Biochemist: The target is the phage gp6-like head-tail connector protein from Eubacteriales, and the sequence shown may be one domain of it. The binder is a 77-residue minibinder.
Target sequence: MGTMIDEILEELTIELEVTEDSDIALLTSKIKGAIREVKLARKYKGKTDTYIEEDIQSYYSNIKNLAAYDFCLVGGEFQTSHSENGISRSFADRNDCFDGVLPIAEIN
Starting binder sequence: NKEFIKFMEQQIKYYQKKAKKIKDKELKKIAKQLLNKMTKLLKKAKKNGSASLTDRFKFIYLIIKLVKVIKKYEASQ

Structure prediction before any mutation:
């Protein structure tokens, strides 16, 4: 889990050219939130910590994209400054970050 | 595809006008550097016919930084 957070943080910091410590802290928070949301969407009830840690690696891209989306577009300076312009219409839906993230079927 | 490229063009034009009004030499330099990076992303998107998801996020983050520069200038007036 800590390795996934560190890897995504490094990649997004490089790709977006994030340099300020406050933005790095915010991005770290968004990555942690994205992991939690993807875990909830997967419905891991009854699974071991080892199972979850291995399975969540398959959703690396979903987590990375969701963290970037929430960092750039949700509750921040961009949203406040551009709400009147309808800029959100030019972006993909937040739910697109969950493509392929399906609930695990319950065991009978 | 063309929708995000049009958005990029509109945002660059809009913020070029706002940066022109900045009288603070250092803040204007930073704003121009951010706009230059935004223009490079627009050029790349036009060459490719679309902007990648990563480049879209990078463009938005550049706007966030540019808005902070403009707000810092306006607060100093």
């Amino acid at each position: 889990m800590g390795t996934m957070i560190d890897e995504i943080l490094e990649e997004l910091t490089i790709e977006l050219e994030v340099t300020e410590d406050s933005d790095i802290a915010l991005l770290t928070s968004k990555i942690k939130g994205a992991i939690r949301e993807v875990k909830l969407a997967r419905k891991y009830k009854g699974k071991t910590d080892t199972y979850i840690e291995e399975d969540i690696q398959s959703y690396y891209s979903n987590i990375k994209n969701l963290a970037a989306y929430d960092f750039c577009l949700v509750g921040g300076e961009f949203q406040t400054s551009h709400s009147e312009n309808g800029i959100s219409r030019s972006f993909a839906d937040r739910n697109d970050c969950f493509d392929g993230v399906l609930p695990i079927a319950e065991i009978n | 595809n063309k929708e995000f490229i049009k958005f990029m063009e509109q945002q660059i034009k809009y913020y070029q006008k706002k940066a022109k009004k900045i009288k603070d030499k250092e803040l204007k330099k930073i704003a121009k550097q951010l706009l230059n990076k935004m223009t490079k992303l627009l050029k790349k998107a036009k060459k490719n016919g679309s902007a990648s998801l990563t480049d879209r996020f990078k463009f938005i983050y550049l706007i966030i930084k540019l808005v902070k520069v403009i707000k810092k200038y306006e607060a100093s007036q």
All the structures here are computed models, and each effect comes from comparing the interface scores that a structure prediction model gives, so nothing has been measured. The first variant is Q10E, in the binder's helix 1. Gln10 has no lasting contact with the target, and the edit puts a negative charge there. What does that do?

Structural biologist: Computed binding stays about level, so the parent sequence is unchanged. In the model, Glu10 now rests against the target's Ile87, and the binder's Glu3 and Ile64 pick up contacts with Ser90 and Glu77. Tyr15 of the binder, however, loses its H-bond to the target's His82. A likely reading is that a charged side chain gains little from touching a greasy isoleucine.

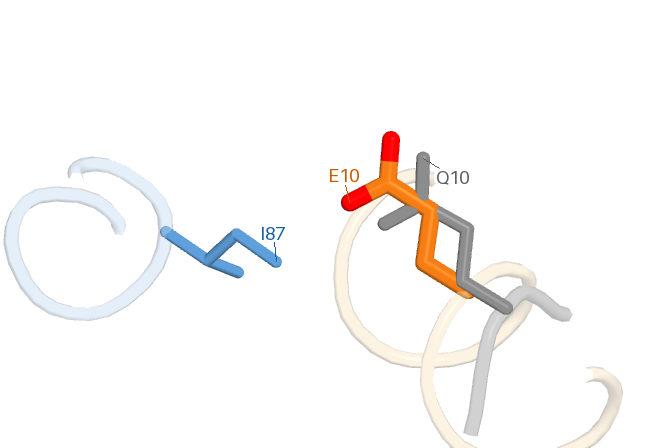
Close-up of Q10E, with the old side chain in gray, the new one in orange and the target's Ile87 in blue. The close-ups each come from a single predicted structure, whose polar contacts are dashed; the description keeps to bonds found in a majority of the models.

Biochemist: Now K68Y, in helix 3. Lys68 forms a salt bridge with the target's Asp23. Tyrosine is neutral but brings an aromatic ring. Does the exchange pay?

Structural biologist: No, this variant is inferior by the score, and the parent sequence keeps Lys68. Tyr68 lies against the target's Glu77, and the salt bridge to Asp23 is gone. Nearby, the binder's Lys65 gains an H-bond to the backbone of Glu17, while Lys58 no longer touches Leu16. The probable cause is the lost positive charge, since this part of the target is acidic.

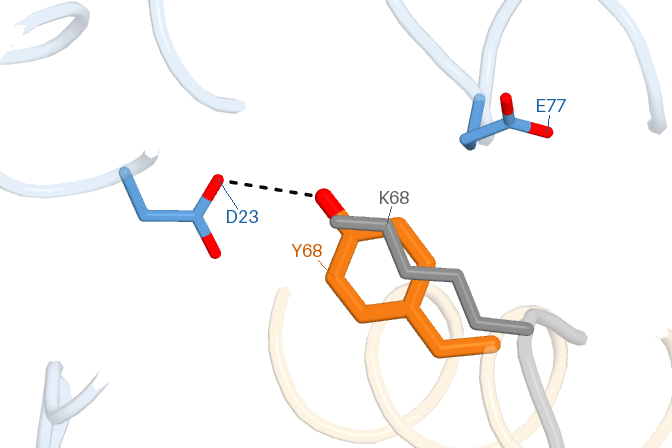
Close-up of K68Y beside the target's Asp23 and Glu77.

Biochemist: K58W is also in helix 3. Lys58 lies along the target's Leu16 and Glu17 and makes a salt bridge with Glu17. Tryptophan offers far more surface but no charge. How does it fare?

Structural biologist: The modelled interaction gets much weaker, so Lys58 stays in the parent sequence. Trp58 still touches both Leu16 and Glu17, but the salt bridge disappears. Farther away, the binder's Phe7 loses its contact with the target's Phe78. It seems that a large, mostly hydrophobic side chain cannot make up for the lost polar partner of Glu17.

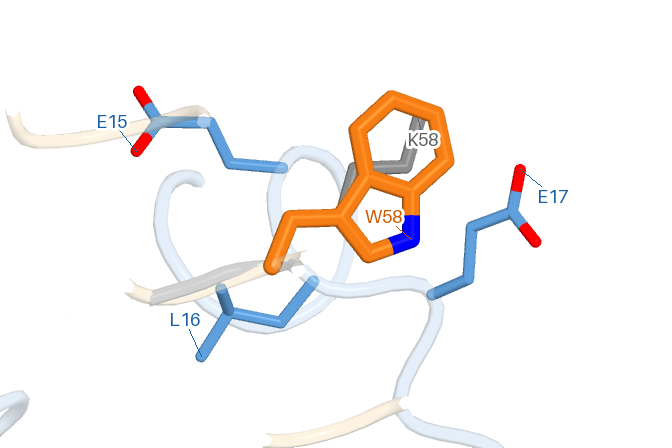
Close-up of K58W beside the target's Glu15, Leu16 and Glu17.

Biochemist: The next variant carries three edits: E3Y, T54Y and F57I. Glu3, in helix 1, only grazes the target's Ser90. Thr54, in helix 3, sits on Glu15. Phe57, also in helix 3, is buried against Ala68, Tyr69, Cys72 and Phe91. What happens when all three change?

Structural biologist: There is no real change in the score, and the parent sequence stands. Tyr3 has no lasting contact. Tyr54 reaches the target's Leu12, Glu15, Lys64 and Ala68, and H-bonds to Glu15. Ile57 keeps Ala68, Tyr69 and Cys72, and swaps Phe91 for Leu73. The whole pose also shifts: the binder's Gln11 and Tyr15 both lose their H-bonds to His82, while Leu53 gains Asp96 and Cys97. Gains at one edit may be hiding losses at another, but the three cannot be separated here.

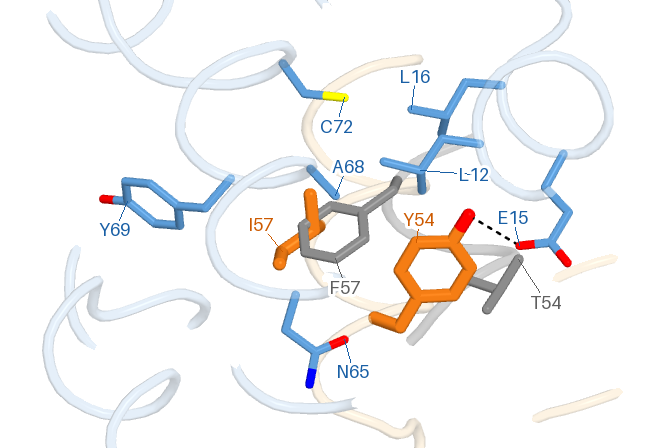
Close-up of F57I and T54Y, with the target's Leu12, Glu15, Leu16, Asn65, Ala68, Tyr69 and Cys72.

Biochemist: Back to position 58, this time with K58H. The lysine still has its contacts with Leu16 and Glu17 and its salt bridge to Glu17. Histidine is shorter than lysine and can H-bond, though it is often uncharged. Is that enough?

Structural biologist: It is superior by the score, and K58H enters the parent sequence. His58 touches Leu16 and Glu17 as the lysine does, and H-bonds both to Glu17 and to the backbone of Glu15. Compared with tryptophan at the same position, the likely advantage is that histidine covers Leu16 while keeping a polar link to Glu17.

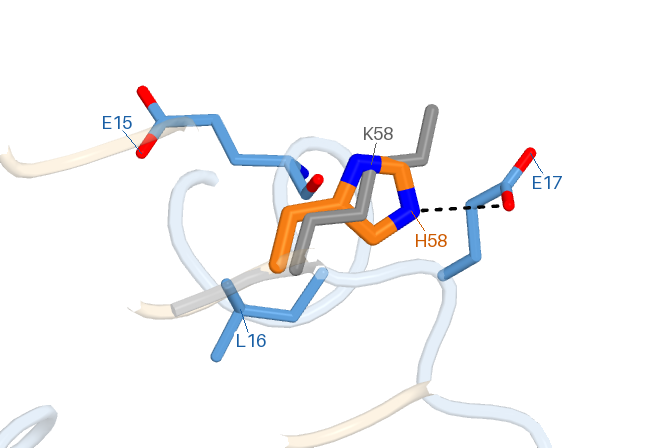
Close-up of K58H beside the target's Glu15, Leu16 and Glu17.

Biochemist: With His58 in place, consider F57M, one residue before it. Phe57 sits against the target's Ala68, Tyr69 and Cys72. Methionine is also hydrophobic, but it is flexible and has no ring. Is it an adequate substitute?

Structural biologist: Computed binding goes down sharply, and the parent sequence keeps Phe57. Met57 holds on to Ala68 and Cys72 and adds Leu73, but it loses Tyr69. His58 also loses its H-bond to Glu17. The aromatic ring is probably a better match for this surface than a thin, flexible chain, although the earlier triple variant with isoleucine here came out level, in a shifted pose.

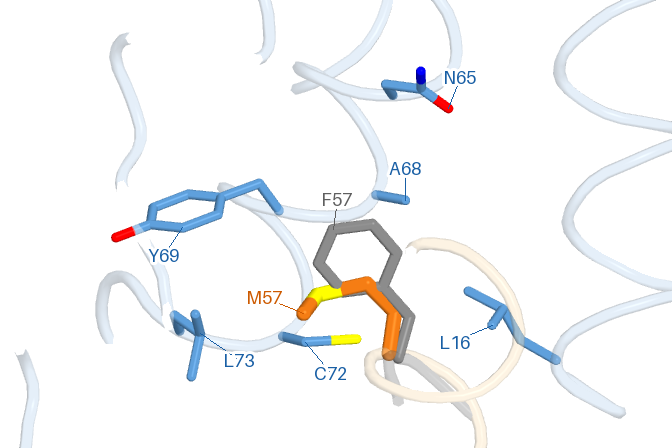
Close-up of F57M with the target's Leu16, Asn65, Ala68, Tyr69, Cys72 and Leu73.

Biochemist: T54H returns to a position seen in the triple variant, now as a single edit. Thr54 rests on the target's Glu15. A histidine might find a polar partner there. Does it?

Structural biologist: It does not, and the variant is inferior by the score, so threonine remains in the parent sequence. His54 touches Glu15 much as threonine does, without an H-bond. The visible loss is next door in the sequence, where His58 gives up its H-bond to Glu17. That may account for part of the drop, but the contacts do not settle it.

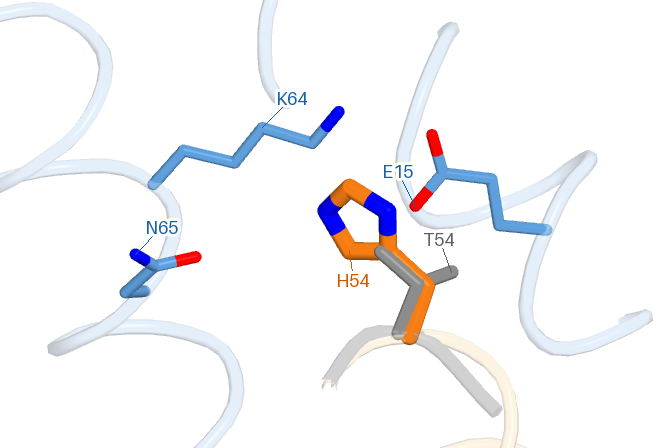
Close-up of T54H with the target's Glu15, Lys64 and Asn65.

Biochemist: V67N lies farther along helix 3. Val67 touches the target's Ser81. Asparagine is similar in size but polar, so it could in principle suit a serine better. What does the model show?

Structural biologist: The score hardly moves, and the parent sequence keeps Val67. Asn67 finds no lasting contact with the target, and the binder's Lys68 loses its contact with Glu77, though not its salt bridge to Asp23. The valine's single contact with a small polar residue probably contributes little, so losing it costs little.

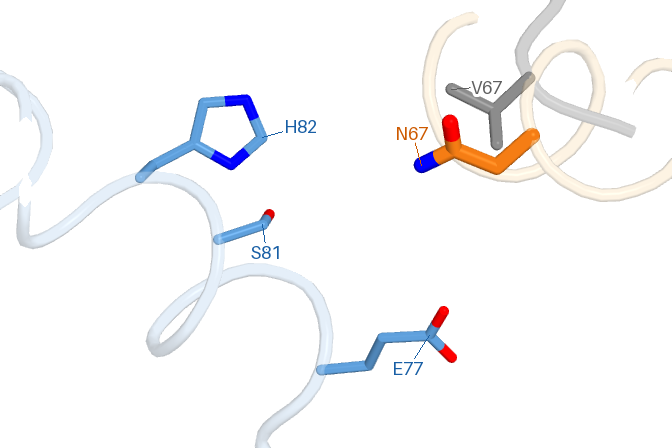
Close-up of V67N with the target's Glu77, Ser81 and His82.

Biochemist: K68R revisits the position where tyrosine was tried. Lys68 now has a salt bridge to the target's Asp23 and also lies against Glu77. Arginine keeps the positive charge on a different, larger head group. Does that matter?

Structural biologist: It does: the modelled interaction gets stronger, and K68R joins the parent sequence. Arg68 forms salt bridges with Glu20, Asp23 and Glu77, where lysine had only the one to Asp23. Arginine's broad charged group can engage several acids at once, which likely explains the gain and agrees with the loss seen for the neutral tyrosine.

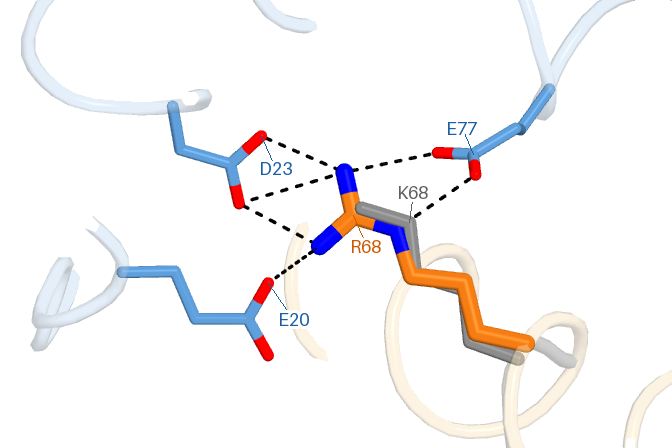
Close-up of K68R with the target's Glu20, Asp23 and Glu77.

Biochemist: Three helix 3 edits come together here: R56Q, K65R and K71R. Arg56 H-bonds to the backbone of the target's Ser90 and lies on Phe91. Lys65 H-bonds to the backbone of Glu17. Lys71 only brushes Thr80. One edit removes a charge and two keep it. Where does the balance fall?

Structural biologist: Computed binding goes up, and all three edits are carried forward. Gln56 keeps Phe91 but drops the H-bond at Ser90. Arg65 is left with a slight contact at Glu17. Arg71 gains H-bonds to Thr80, both to its side chain and to its backbone. Elsewhere, Tyr15 H-bonds to Ser83, Ile63 touches Ser83, and Arg68 loses its salt bridge to Glu20. The new bonds from Arg71 are the clearest local gain, but no variant tests these edits singly, so the credit stays shared.

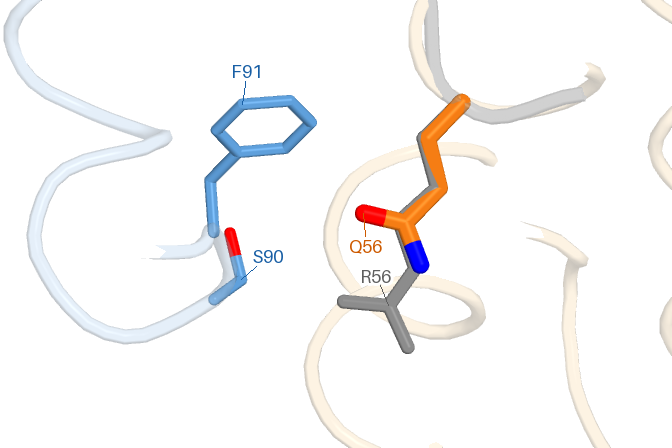
Close-up of R56Q with the target's Ser90 and Phe91.

Biochemist: L53N is at the start of helix 3. Leu53 sits against the target's Asn65 and Phe91. Asparagine gives up the hydrophobic side chain. Is that contact important?

Structural biologist: Apparently not very: the variant scores about the same, and Leu53 stays in the parent sequence. Asn53 makes no lasting contact with the target, so both of leucine's contacts vanish without a clear penalty. Position 53 is probably at the edge of the interface, where one hydrophobic contact more or less has little weight.

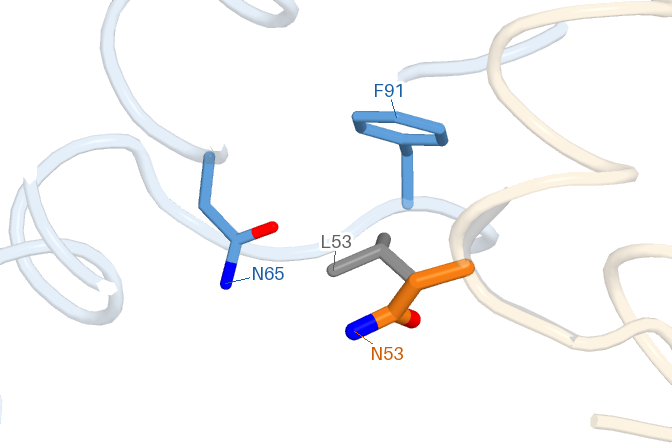
Close-up of L53N with the target's Asn65 and Phe91.

Biochemist: The next variant combines F57Y, I60V and Y61S. Phe57 touches Ala68, Tyr69, Cys72 and Phe91. Ile60 reaches Cys72, Leu73, Phe78, Ile87 and Phe91. Tyr61 lies against Leu16, Val18, Asp23 and Phe71, and H-bonds to Asp23. Two of these edits are modest in size and one is drastic. What is the result?

Structural biologist: The modelled interaction gets far weaker, and none of the three is kept. Tyr57 retains most of its contacts and H-bonds to the backbone of Asn65, but loses Phe91. Val60 loses Ile87 and Phe91. Ser61 keeps only Leu16, with an H-bond to its backbone, and gives up Val18, Asp23 and Phe71. Removing the tyrosine's ring takes away the most contacts, so it is a plausible main cause, though the edits were not tested apart.

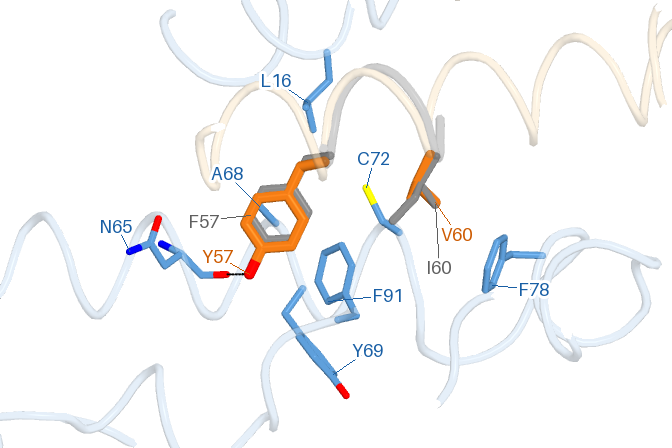
Close-up of F57Y and I60V with the target's Leu16, Asn65, Ala68, Tyr69, Cys72, Phe78 and Phe91.

Biochemist: N1K, Y15F and F57M arrive together. Asn1, in the loop before helix 1, just grazes Ser90. Tyr15, in helix 1, H-bonds to Ser83. Phe57 has the same four contacts as before. Can the newer parent sequence tolerate methionine with these companions?

Structural biologist: The variant is inferior by the score, and the parent sequence is unchanged. Lys1 and Phe15 have no lasting contact, so the H-bond to Ser83 is lost. Met57 again trades Tyr69 for Leu73, and it also loses Phe91. Methionine at 57 did badly alone in an earlier parent sequence, so it is a reasonable suspect here, but the share of the other two edits is unknown.

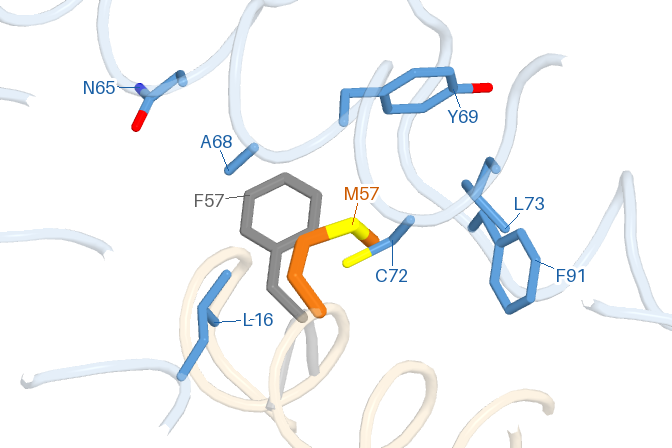
Close-up of F57M with the target's Leu16, Asn65, Ala68, Tyr69, Cys72, Leu73 and Phe91.

Biochemist: Another triple: F57I, I63N and R65Y. Phe57 is as described. Ile63 lies against the target's Phe78 and Ser83, and Arg65 barely meets Glu17. How does this set behave?

Structural biologist: Computed binding falls heavily, and the parent sequence holds. Ile57 loses Phe91 but touches Leu16, Ala68, Tyr69 and Cys72. Asn63 is reduced to faint contacts with Phe78 and His82. Tyr65 does gain something, an H-bond to Glu20. That gain evidently does not offset the rest, and a likely factor is the loss of hydrophobic surface at 57 and 63, in proportions that cannot be told.

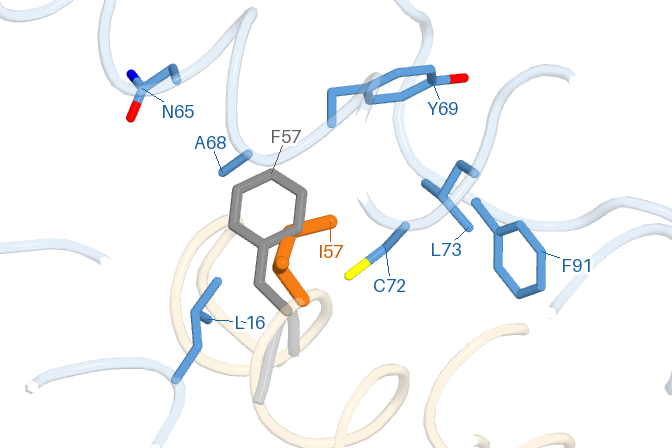
Close-up of F57I with the target's Leu16, Asn65, Ala68, Tyr69, Cys72, Leu73 and Phe91.

Biochemist: Y14F, in helix 1, removes a single hydroxyl. Tyr14 rests on the target's His82. Does the hydroxyl do anything?

Structural biologist: Nothing the score can detect: the variant is on a par with the parent sequence, which keeps tyrosine. Phe14 lies on His82 just as Tyr14 does. The ring appears to make the contact, with the hydroxyl adding no visible bond to the target.

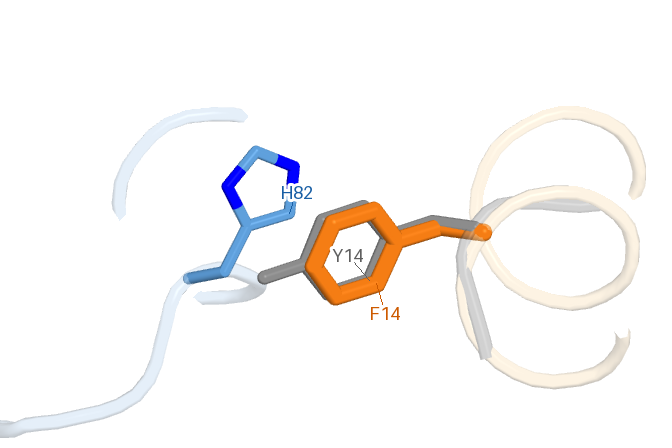
Close-up of Y14F with the target's His82.

Biochemist: I63K tests position 63 by itself. Ile63 touches Phe78 and Ser83. Lysine is long enough to reach past them, but it carries a charge. What follows?

Structural biologist: The modelled interaction gets weaker, and isoleucine stays. Lys63 has only faint contacts with Phe78, Ser81 and Asn85. Tyr15 loses its H-bond to Ser83, and Arg71 loses the one to the side chain of Thr80. A charged chain is probably a poor partner for Phe78.

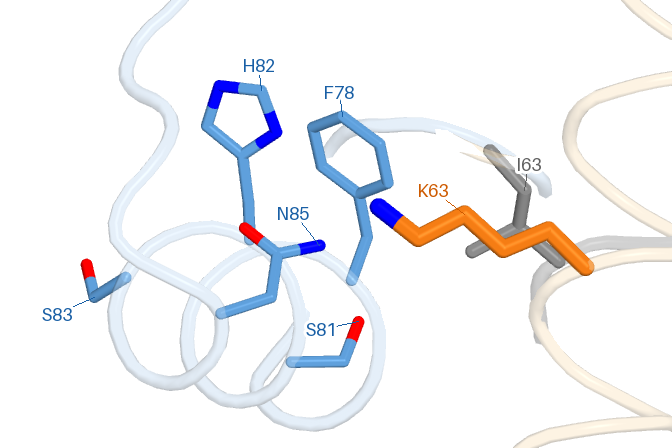
Close-up of I63K with the target's Phe78, Ser81, His82, Ser83 and Asn85.

Biochemist: Which sequence is the overall best, then?

Structural biologist: It is the parent sequence formed by R56Q, K58H, K65R, K68R and K71R, and its computed binding is far above that of the starting design.
Final binder sequence: NKEFIKFMEQQIKYYQKKAKKIKDKELKKIAKQLLNKMTKLLKKAKKNGSASLTDQFHFIYLIIRLVRVIRKYEASQ

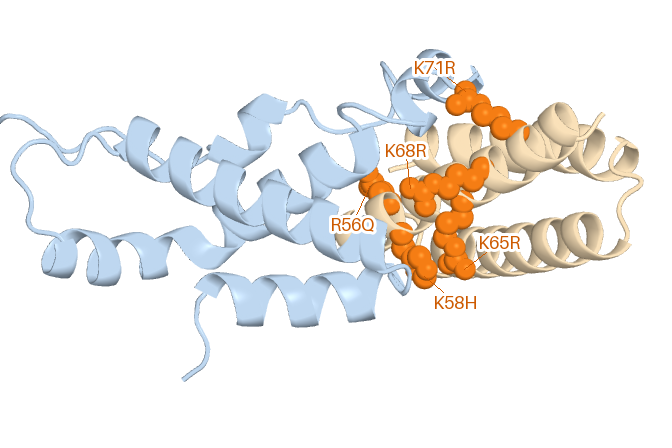
The whole final complex, with the target in pale blue, the binder in pale orange and the side chains that differ from the start as orange spheres.

Biochemist: What does this target want from a binder?

Structural biologist: The predictions favor a hydrophobic stripe along helix 3, flanked by polar and positive side chains. Position 57 meets Ala68, Tyr69, Cys72 and Phe91, and phenylalanine is the safest choice: methionine alone does much worse, while the isoleucine and tyrosine results are clouded by companion edits. Position 63 favors a hydrophobic residue against Phe78, since lysine alone is worse. Ile60 and Tyr61 make many contacts and are best kept, though they were only changed together with Phe57.

Around the stripe, position 68 needs a positive charge facing Asp23 and Glu77, with arginine ahead of lysine and tyrosine behind both. Position 58 needs a side chain that covers Leu16 and still bonds to Glu17: histidine beats lysine, and tryptophan fails badly. Arginine at 71 looks helpful near Thr80, but its effect was never isolated.

Positions 10, 14, 53 and 67 tolerate the single edits tried, so they offer little leverage. What to avoid is a neutral residue at 68, a bulky hydrophobic one at 58, a charge at 63, and histidine at 54, where threonine is preferred for reasons the contacts do not make clear.